Designing a nanobody against an I36 family peptidase inhibitor

The target is a family I36 peptidase inhibitor from Kibdelosporangium aridum, or possibly one domain of it. Its site combines strands, loops and helical segments.

Target sequence: MAALGTAAVIFTGTAAAADADTAGRASGGVNPRTGGILADYNGRIIDLSQGWAGATVCMEQDDASVRCYDDVAEYRAAEKVSGLDSQPGTLDLSDCKDGYFCIWDNMGWVGYLHGWRAPGNKELADYGLRDRANGVANKRDKEGRLVDFRTFMRDPVLKVPAGHGDPDLGSRDDYPGGGHWRDKADKVELD

Starting nanobody: QVQLVESGGGLVQAGGSLRLSCAASRRLDSFIFVAWFRQAPGKEREFVAKIRWRDGSTTYGDSVKGRFTISRDNAEYLVYLQMDSLKPEDTAVYYCAATHNFYKTLKEEDYEYWGQGTQVTVSS

The predicted pose of the binder on its target:
């Protein structure tokens, strides 16, 4: 029953149906149906909260748009990132550009990468990154914080001062209750 | 809580050598830099040497360059300070320190984690 109404919305044929929620929306904006962040990937707009559609790197741009890339090589070429400490084909700390706060979903600054430039609160679920942060780097000039949302408790906070980072949040055993910070963060706060 | 522990200090005659070791309760490869500082009586802590864990690159204070060597053991997660051609002026408490800081790494305030120190005394 409901599926029929959705198809009718689209004149859009089925190839466009995956894009129906994002049609006509600008990268960097919010999908009003999901709350997810919209990104430009391979000439189309995707909703990061719904998955990255094969992208592995997504970076906020100077104009507040978000651009995603298939892999690290494409990203480095497009954004002119020097990989002095990088191995070919593998993300690294140098892939977090100066002036950015970055999260990787795997330890050692690898896996999926997202970088933010602008201050403010970043709800990681909106980026498809809730409970996935494993590496962190703050190359901005102000403090950033990771926040874990807890029911019936004060939300734990991990401060990441300007110029600081950690390749493995699983080594941060200063999490309340004796755990660690791997795969915990729900929000990033950027001053 | 991170705890760093230095070892290898002692008394040595001028011209001699010592090797200091640093271990930590959190593996040292989780930090960006590991460094040695020293403090003579009545003086501020002074930068001696640092190593960036990921690539092994090193930097030395001017007063020790050419005489001291910082190194790491990737298998045991240890950092060493080899001190050669020791002088009475090298007499100090030597501290291991570790930081998550990428950029500011040459001053005491740039390091978040510290050991208790090990005494090195160089007699003339």
């Amino acid at each position: 029953m409901a599926a029929l109404g959705t198809a009718a919305v689209i004149f859009t044929g089925t190839a466009a149906a995956a894009d129906a929620d994002t049609a006509g929306r600008a990268s960097g904006g919010v999908n009003p149906r999901t709350g997810g962040i919209l990104a430009d990937y391979n000439g189309r707009i995707i909703d990061l909260s719904q998955g990255w559609a094969g992208a592995t790197v997504c970076m906020e741009q100077d104009d507040a748009s978000v651009r995603c890339y298939d892999d690290v090589a494409e990203y480095r070429a497009a954004e002119k990132v020097s990989g002095l400490d990088s191995q070919p084909g593998t993300l690294d700390l140098s892939d977090c550009k100066d002036g950015y706060f970055c999260i990787w979903d795997n330890m050692g600054w690898v896996g999926y990468l997202h970088g933010w430039r602008a201050p403010g609160n970043k709800e990681l679920a909106d980026y498809g990154l809730r409970d996935r942060a494993n590496g962190v780097a703050n190359k901005r000039d102000k403090e950033g914080r990771l926040v874990d949302f807890r029911t019936f408790m004060r939300d734990p906070v991990l401060k990441v001062p300007a110029g600081h980072g950690d390749p493995d949040l699983g080594s941060r055993d200063d999490y309340p209750g004796g755990g660690h910070w791997r795969d915990k963060a729900d929000k990033v706060e950027l001053d | 809580q991170v705890q760093l522990v230095e070892s290898g200090g002692g008394l040595v005659q001028a011209g001699g050598s010592l090797r200091l070791s640093c271990a930590a309760s959190r593996r040292l490869d989780s930090f960006i830099f590991v460094a040695w500082f020293r403090q003579a009586p009545g003086k501020e802590r002074e930068f001696v040497a640092k190593i960036r864990w990921r690539d092994g690159s090193t930097t030395y204070g001017d007063s020790v360059k050419g005489r001291f060597t910082i190194s790491r053991d990737n298998a045991e997660y240890l950092v060493y300070l080899q001190m050669d051609s020791l002088k009475p002026e090298d007499t100090a408490v030597y501290y291991c320190a570790a930081t998550h800081n990428f950029y500011k790494t040459l001053k005491e305030e740039d390091y978040e984690y510290w050991g208790q120190g090990t005494q090195v005394t160089v007699s003339s």

Numbering runs sequentially along each chain, with no antibody scheme, and CDR1 to CDR3 are the nanobody's binding loops. Structures and effects on binding are computed, and none has been checked by experiment.

What does Y103P do in CDR3 in the first round? The modelled interaction gets much weaker. Tyr103 rests against the target's Gly163, while the proline variant cannot be placed reliably. Proline restricts the backbone and lacks an amide hydrogen, so it may distort the loop. The starting sequence remains the working design.

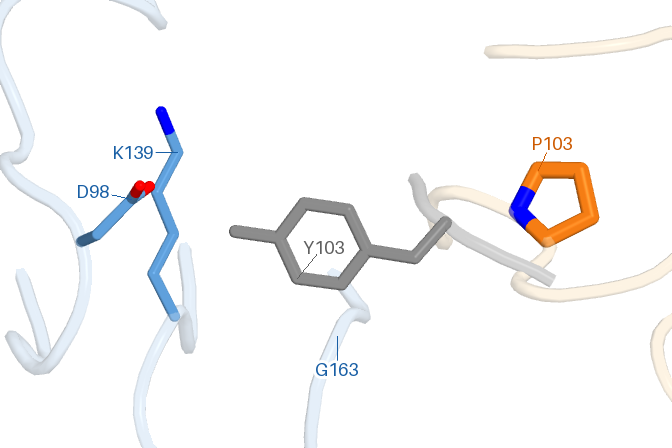
Y103P laid onto the earlier pose, with the old side chain gray, the new one orange, and target Asp98, Lys139 and Gly163 blue. Each close-up shows one of several predicted models, with close polar atoms joined by dashes; the discussion ignores those that don't recur across predictions.

How does E112W, further along CDR3, compare? It is inferior by the score and is dropped. Glu112 hydrogen-bonds to target His164, and with tryptophan no dependable binding arrangement emerges. A bulky ring is probably a poor substitute for that polar partner.

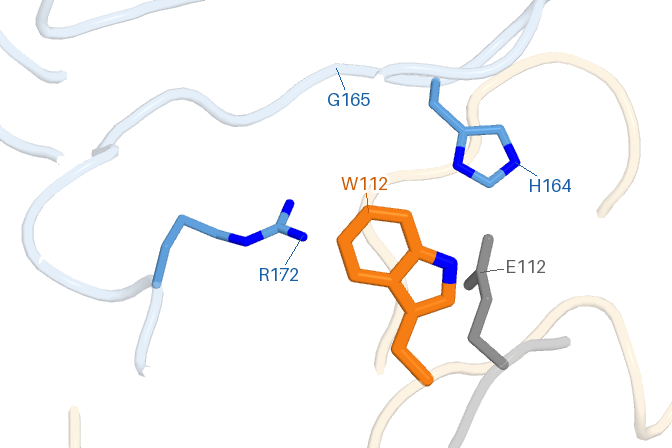
E112W with target His164, Gly165 and Arg172.

What happens with R54Y in CDR2? The modelled interaction gets stronger, and the mutation joins the working design. Arg54 touches target Trp109 and forms a salt bridge with Asp92, whereas tyrosine lies against the target's Leu84 and Trp109. The salt bridge appears dispensable, and a neutral side chain with a polar tip may suit this spot better.

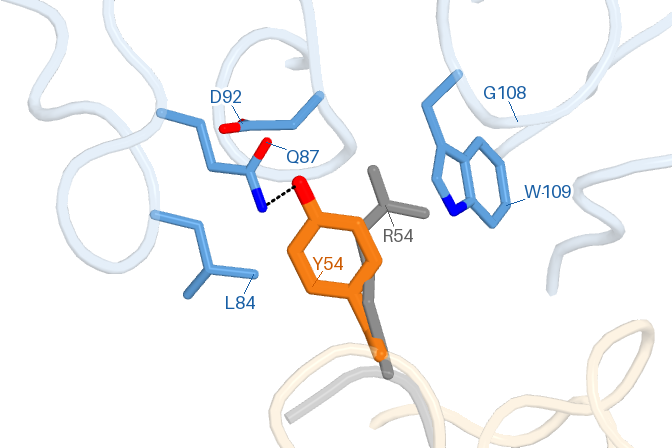
R54Y among target Leu84, Asp92 and Trp109.

How does Y103L perform in CDR3? The score is essentially level, so tyrosine stays. Leucine keeps the contact with target Gly163, while other contacts rearrange, including a salt bridge gained between nanobody Arg52 and target Asp85. In this design, the aromatic ring seems unnecessary for covering the glycine.

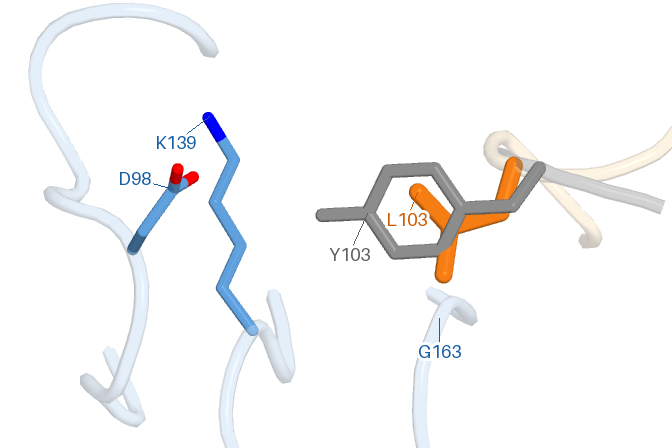
Y103L beside target Asp98, Lys139 and Gly163.

What comes of I32L in CDR1? The modelled interaction weakens, and isoleucine is retained. Leucine still meets target Trp109 and also reaches Pro167, but the nanobody shifts. Its Arg26 loses a hydrogen bond to the backbone of target Ser171, and its Tyr54 leaves Trp109 for other neighbours. Moving a side-chain branch may thus disturb contacts some distance away.

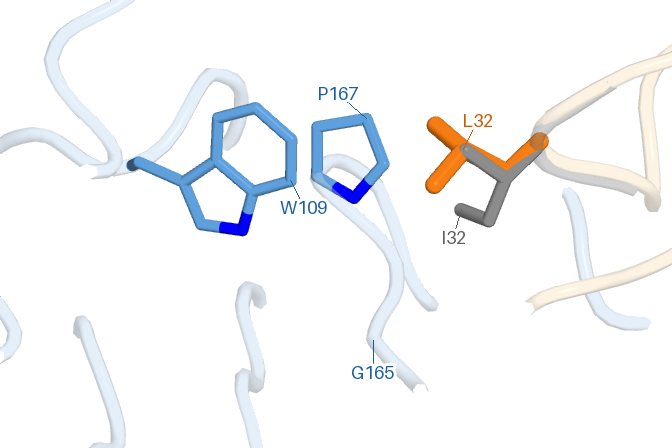
I32L, with the old binder laid onto the new pose, near target Trp109, Gly165 and Pro167.

What does the next round, F102E in CDR3, bring? The variant is far inferior by the score and is discarded. Phe102 nestles among target Leu93, Ala137, Lys139 and Gly163 through Gly165, and its backbone hydrogen-bonds to that of Gly163. With glutamate, the nanobody's position on the target becomes uncertain. Burying a charge in place of a hydrophobic ring is likely costly.

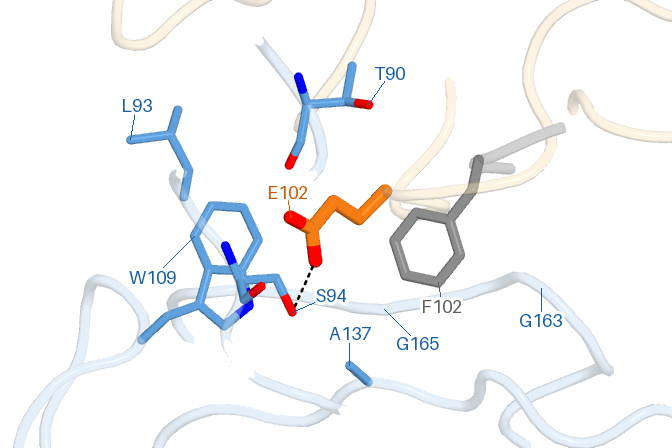
F102E with target Leu93, Ala137, Gly163 and Gly165.

How does S30M in CDR1 turn out? This variant is inferior by the score and is set aside. Ser30 only grazes target Asp166, Pro167 and Ser171. Methionine settles against Ser171, but nanobody His100 loses contact with target His164. A long, greasy side chain may gain little on this largely polar patch.

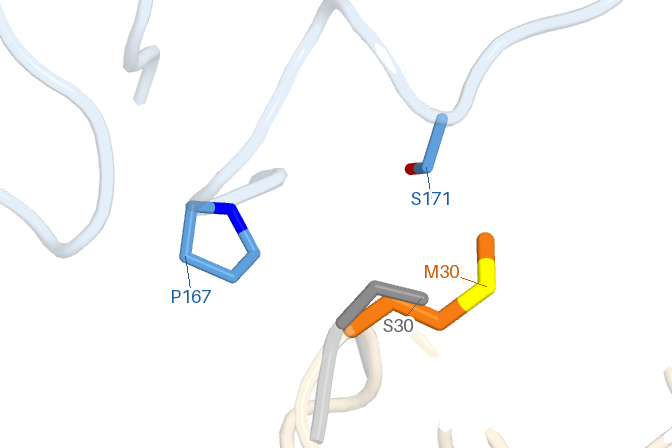
S30M next to target Pro167 and Ser171.

Where does N101V in CDR3 lead? It leads to a much weaker modelled interaction, so asparagine stays. Asn101 sits against target His164, and the valine variant finds no convincing placement. Losing the polar amide or adding a branch beside the backbone could upset the loop, though the contacts cannot say which.

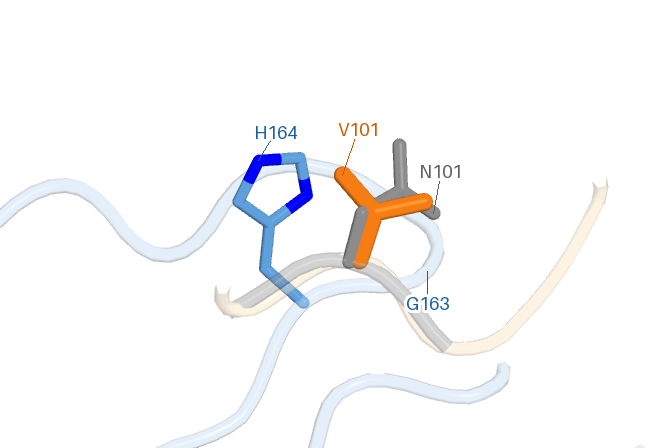
N101V with target Gly163 and His164.

How does Y54N fare in CDR2? The modelled interaction is about unchanged, and the working design keeps tyrosine. Asparagine gives up the packing against target Leu84 and Trp109 and merely brushes Ser86. This suggests that the earlier gain here owes more to removing arginine than to adding a ring.

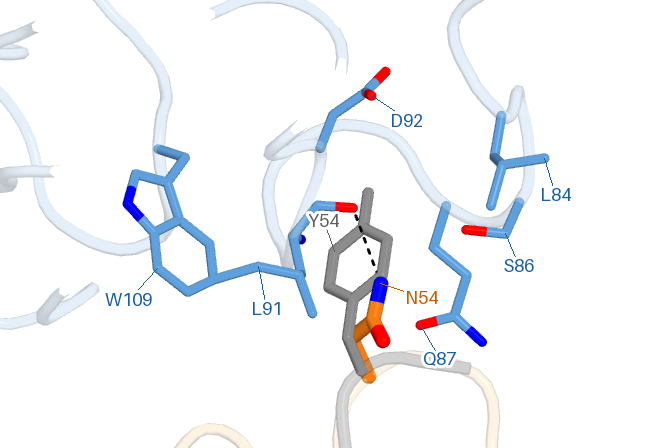
Y54N among target Leu84, Ser86 and Trp109.

What is the effect of F102I in CDR3? It is far superior by the score and is carried forward. Like phenylalanine, isoleucine contacts target Leu93, Lys139 and Gly163 through Gly165, with a backbone hydrogen bond to Gly163, though it no longer lies against Ala137. Nanobody Tyr103 now hydrogen-bonds to target Asp98 and leans on Lys139, while nanobody Ile32 reaches target Gly165. Isoleucine may be compact enough to let its neighbours settle closer while still filling the space.

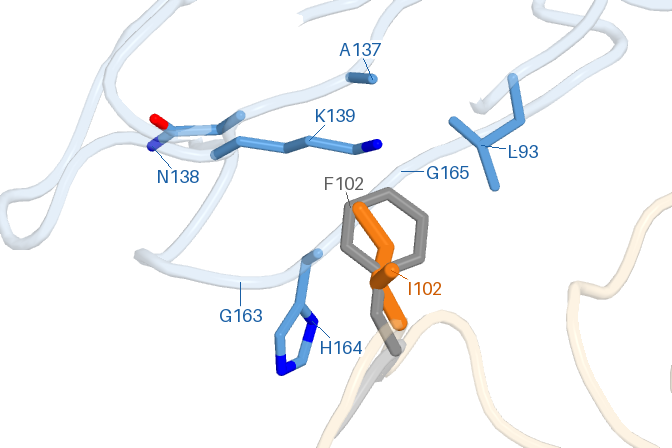
F102I among target Leu93, Ala137, Lys139 and Gly163 through Gly165.

What about I102V at the same position? The modelled interaction gets much weaker, and isoleucine remains. Valine preserves the backbone hydrogen bond and the contacts with target Leu93, Gly163 and His164, but loses those with Lys139 and Gly165. One carbon shorter, it probably leaves the space underfilled.

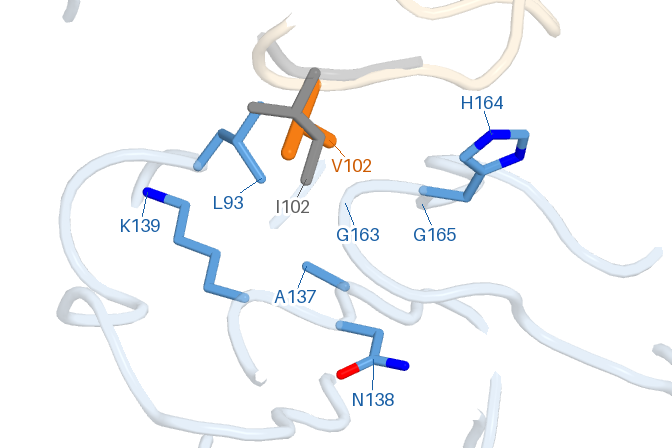
I102V among target Leu93, Lys139 and Gly163 through Gly165.

How does Y103W, one residue along, compare? It is inferior by the score, so the working design stands. Tryptophan still covers target Lys139 and Gly163, but the hydrogen bond to Asp98 disappears. The larger ring apparently cannot make up for tyrosine's hydroxyl.

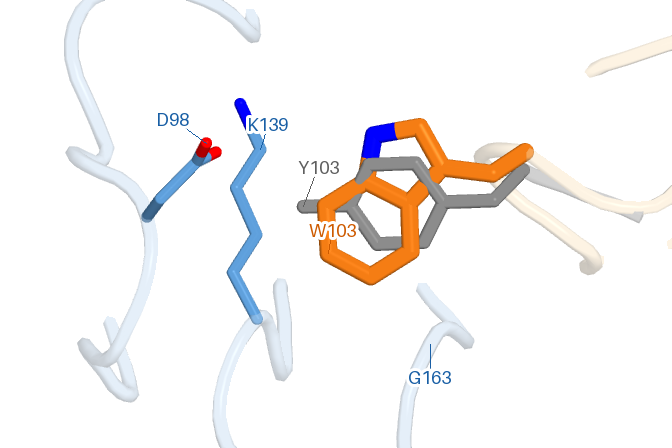
Y103W beside target Asp98, Lys139 and Gly163.

What does Y103H do in the following round? The modelled interaction weakens, and tyrosine is kept again. Histidine lacks the hydrogen bond to target Asp98 and only skims Lys139 and Gly163. Although it can form hydrogen bonds, it is probably too short to span this gap.

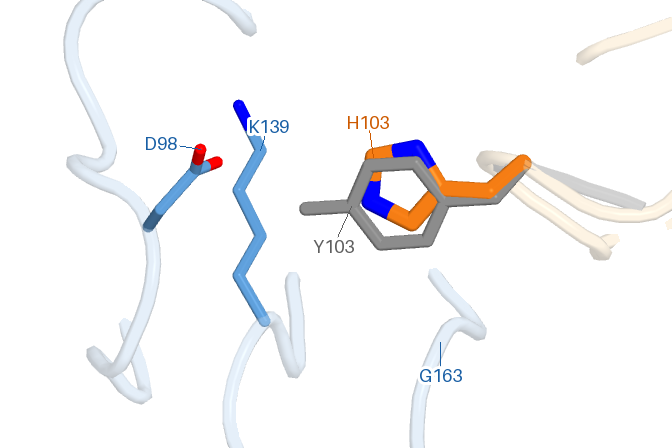
Y103H beside target Asp98, Lys139 and Gly163.

What happens with D55N in CDR2? The variant is superior by the score and becomes the working design. Neither side chain makes much contact, with aspartate grazing target Leu84 and asparagine grazing Asp92. Nearby, nanobody Arg52 gains a salt bridge to target Asp92, and nanobody Tyr54 trades target Leu93 for Gly108 and Pro167. Nanobody Ile102 loses its contact with target Gly165. Removing a negative charge may ease the loop's approach to the acidic Asp92.

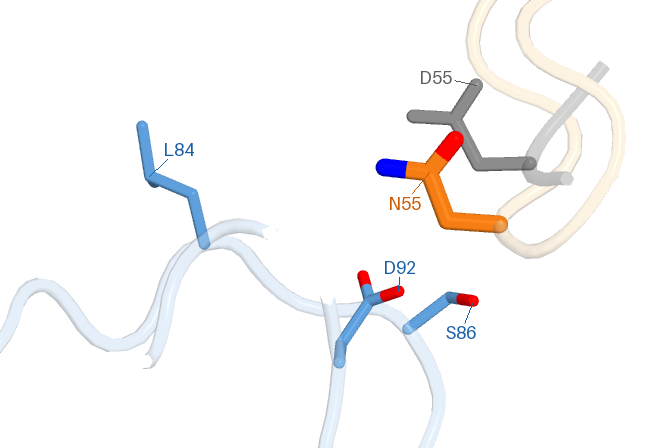
D55N near target Leu84, Ser86 and Asp92.

How does Y54L fare in the same loop? The modelled interaction becomes much weaker, and the mutation is dropped. Tyr54 now lies against target Gly108, Trp109 and Pro167, of which leucine keeps only Gly108. The broad ring seems to matter in this arrangement, even though asparagine is tolerated here in an earlier design.

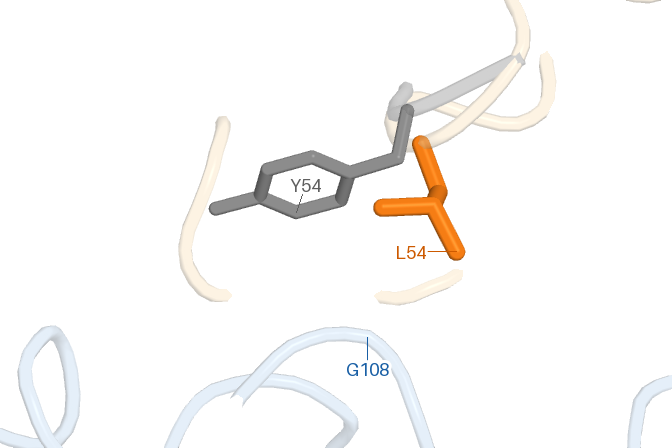
Y54L, with the old binder laid onto the new pose, next to target Gly108.

Which design is best overall? It carries R54Y+D55N+F102I, is far superior to the starting nanobody by the score, and has a confidently predicted interface.

Final nanobody: QVQLVESGGGLVQAGGSLRLSCAASRRLDSFIFVAWFRQAPGKEREFVAKIRWYNGSTTYGDSVKGRFTISRDNAEYLVYLQMDSLKPEDTAVYYCAATHNIYKTLKEEDYEYWGQGTQVTVSS

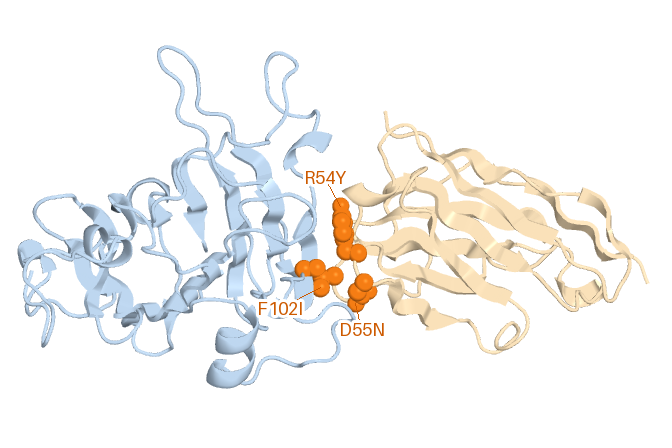
The final complex, with the target pale blue, the nanobody pale orange, and the side chains of R54Y+D55N+F102I as orange spheres.

What does this target want from a binder? The predictions favor a CDR3 that runs along the target strand from Gly163 to Asp166, held by backbone hydrogen bonds from nanobody His100 and Ile102. Position 102 does best with a mid-sized hydrophobic side chain, isoleucine being well ahead of phenylalanine and valine. Beside it, Tyr103 offers both a ring for target Lys139 and a hydrogen bond to Asp98.

In CDR2, the predictions favor tyrosine at 54 against target Gly108, Trp109 and Pro167, neutral asparagine at 55, and Arg52 paired with target Asp92. In CDR1, they favor isoleucine at 32 against target Trp109 and small serine over methionine at 30. Nanobody Arg26 engages target Ser171 and Asp173, though no round tests it. The predictions argue against proline at 103, a negative charge at 102, leucine at 32 or 54, and replacing the nanobody's polar Asn101 or Glu112 with valine or tryptophan, respectively.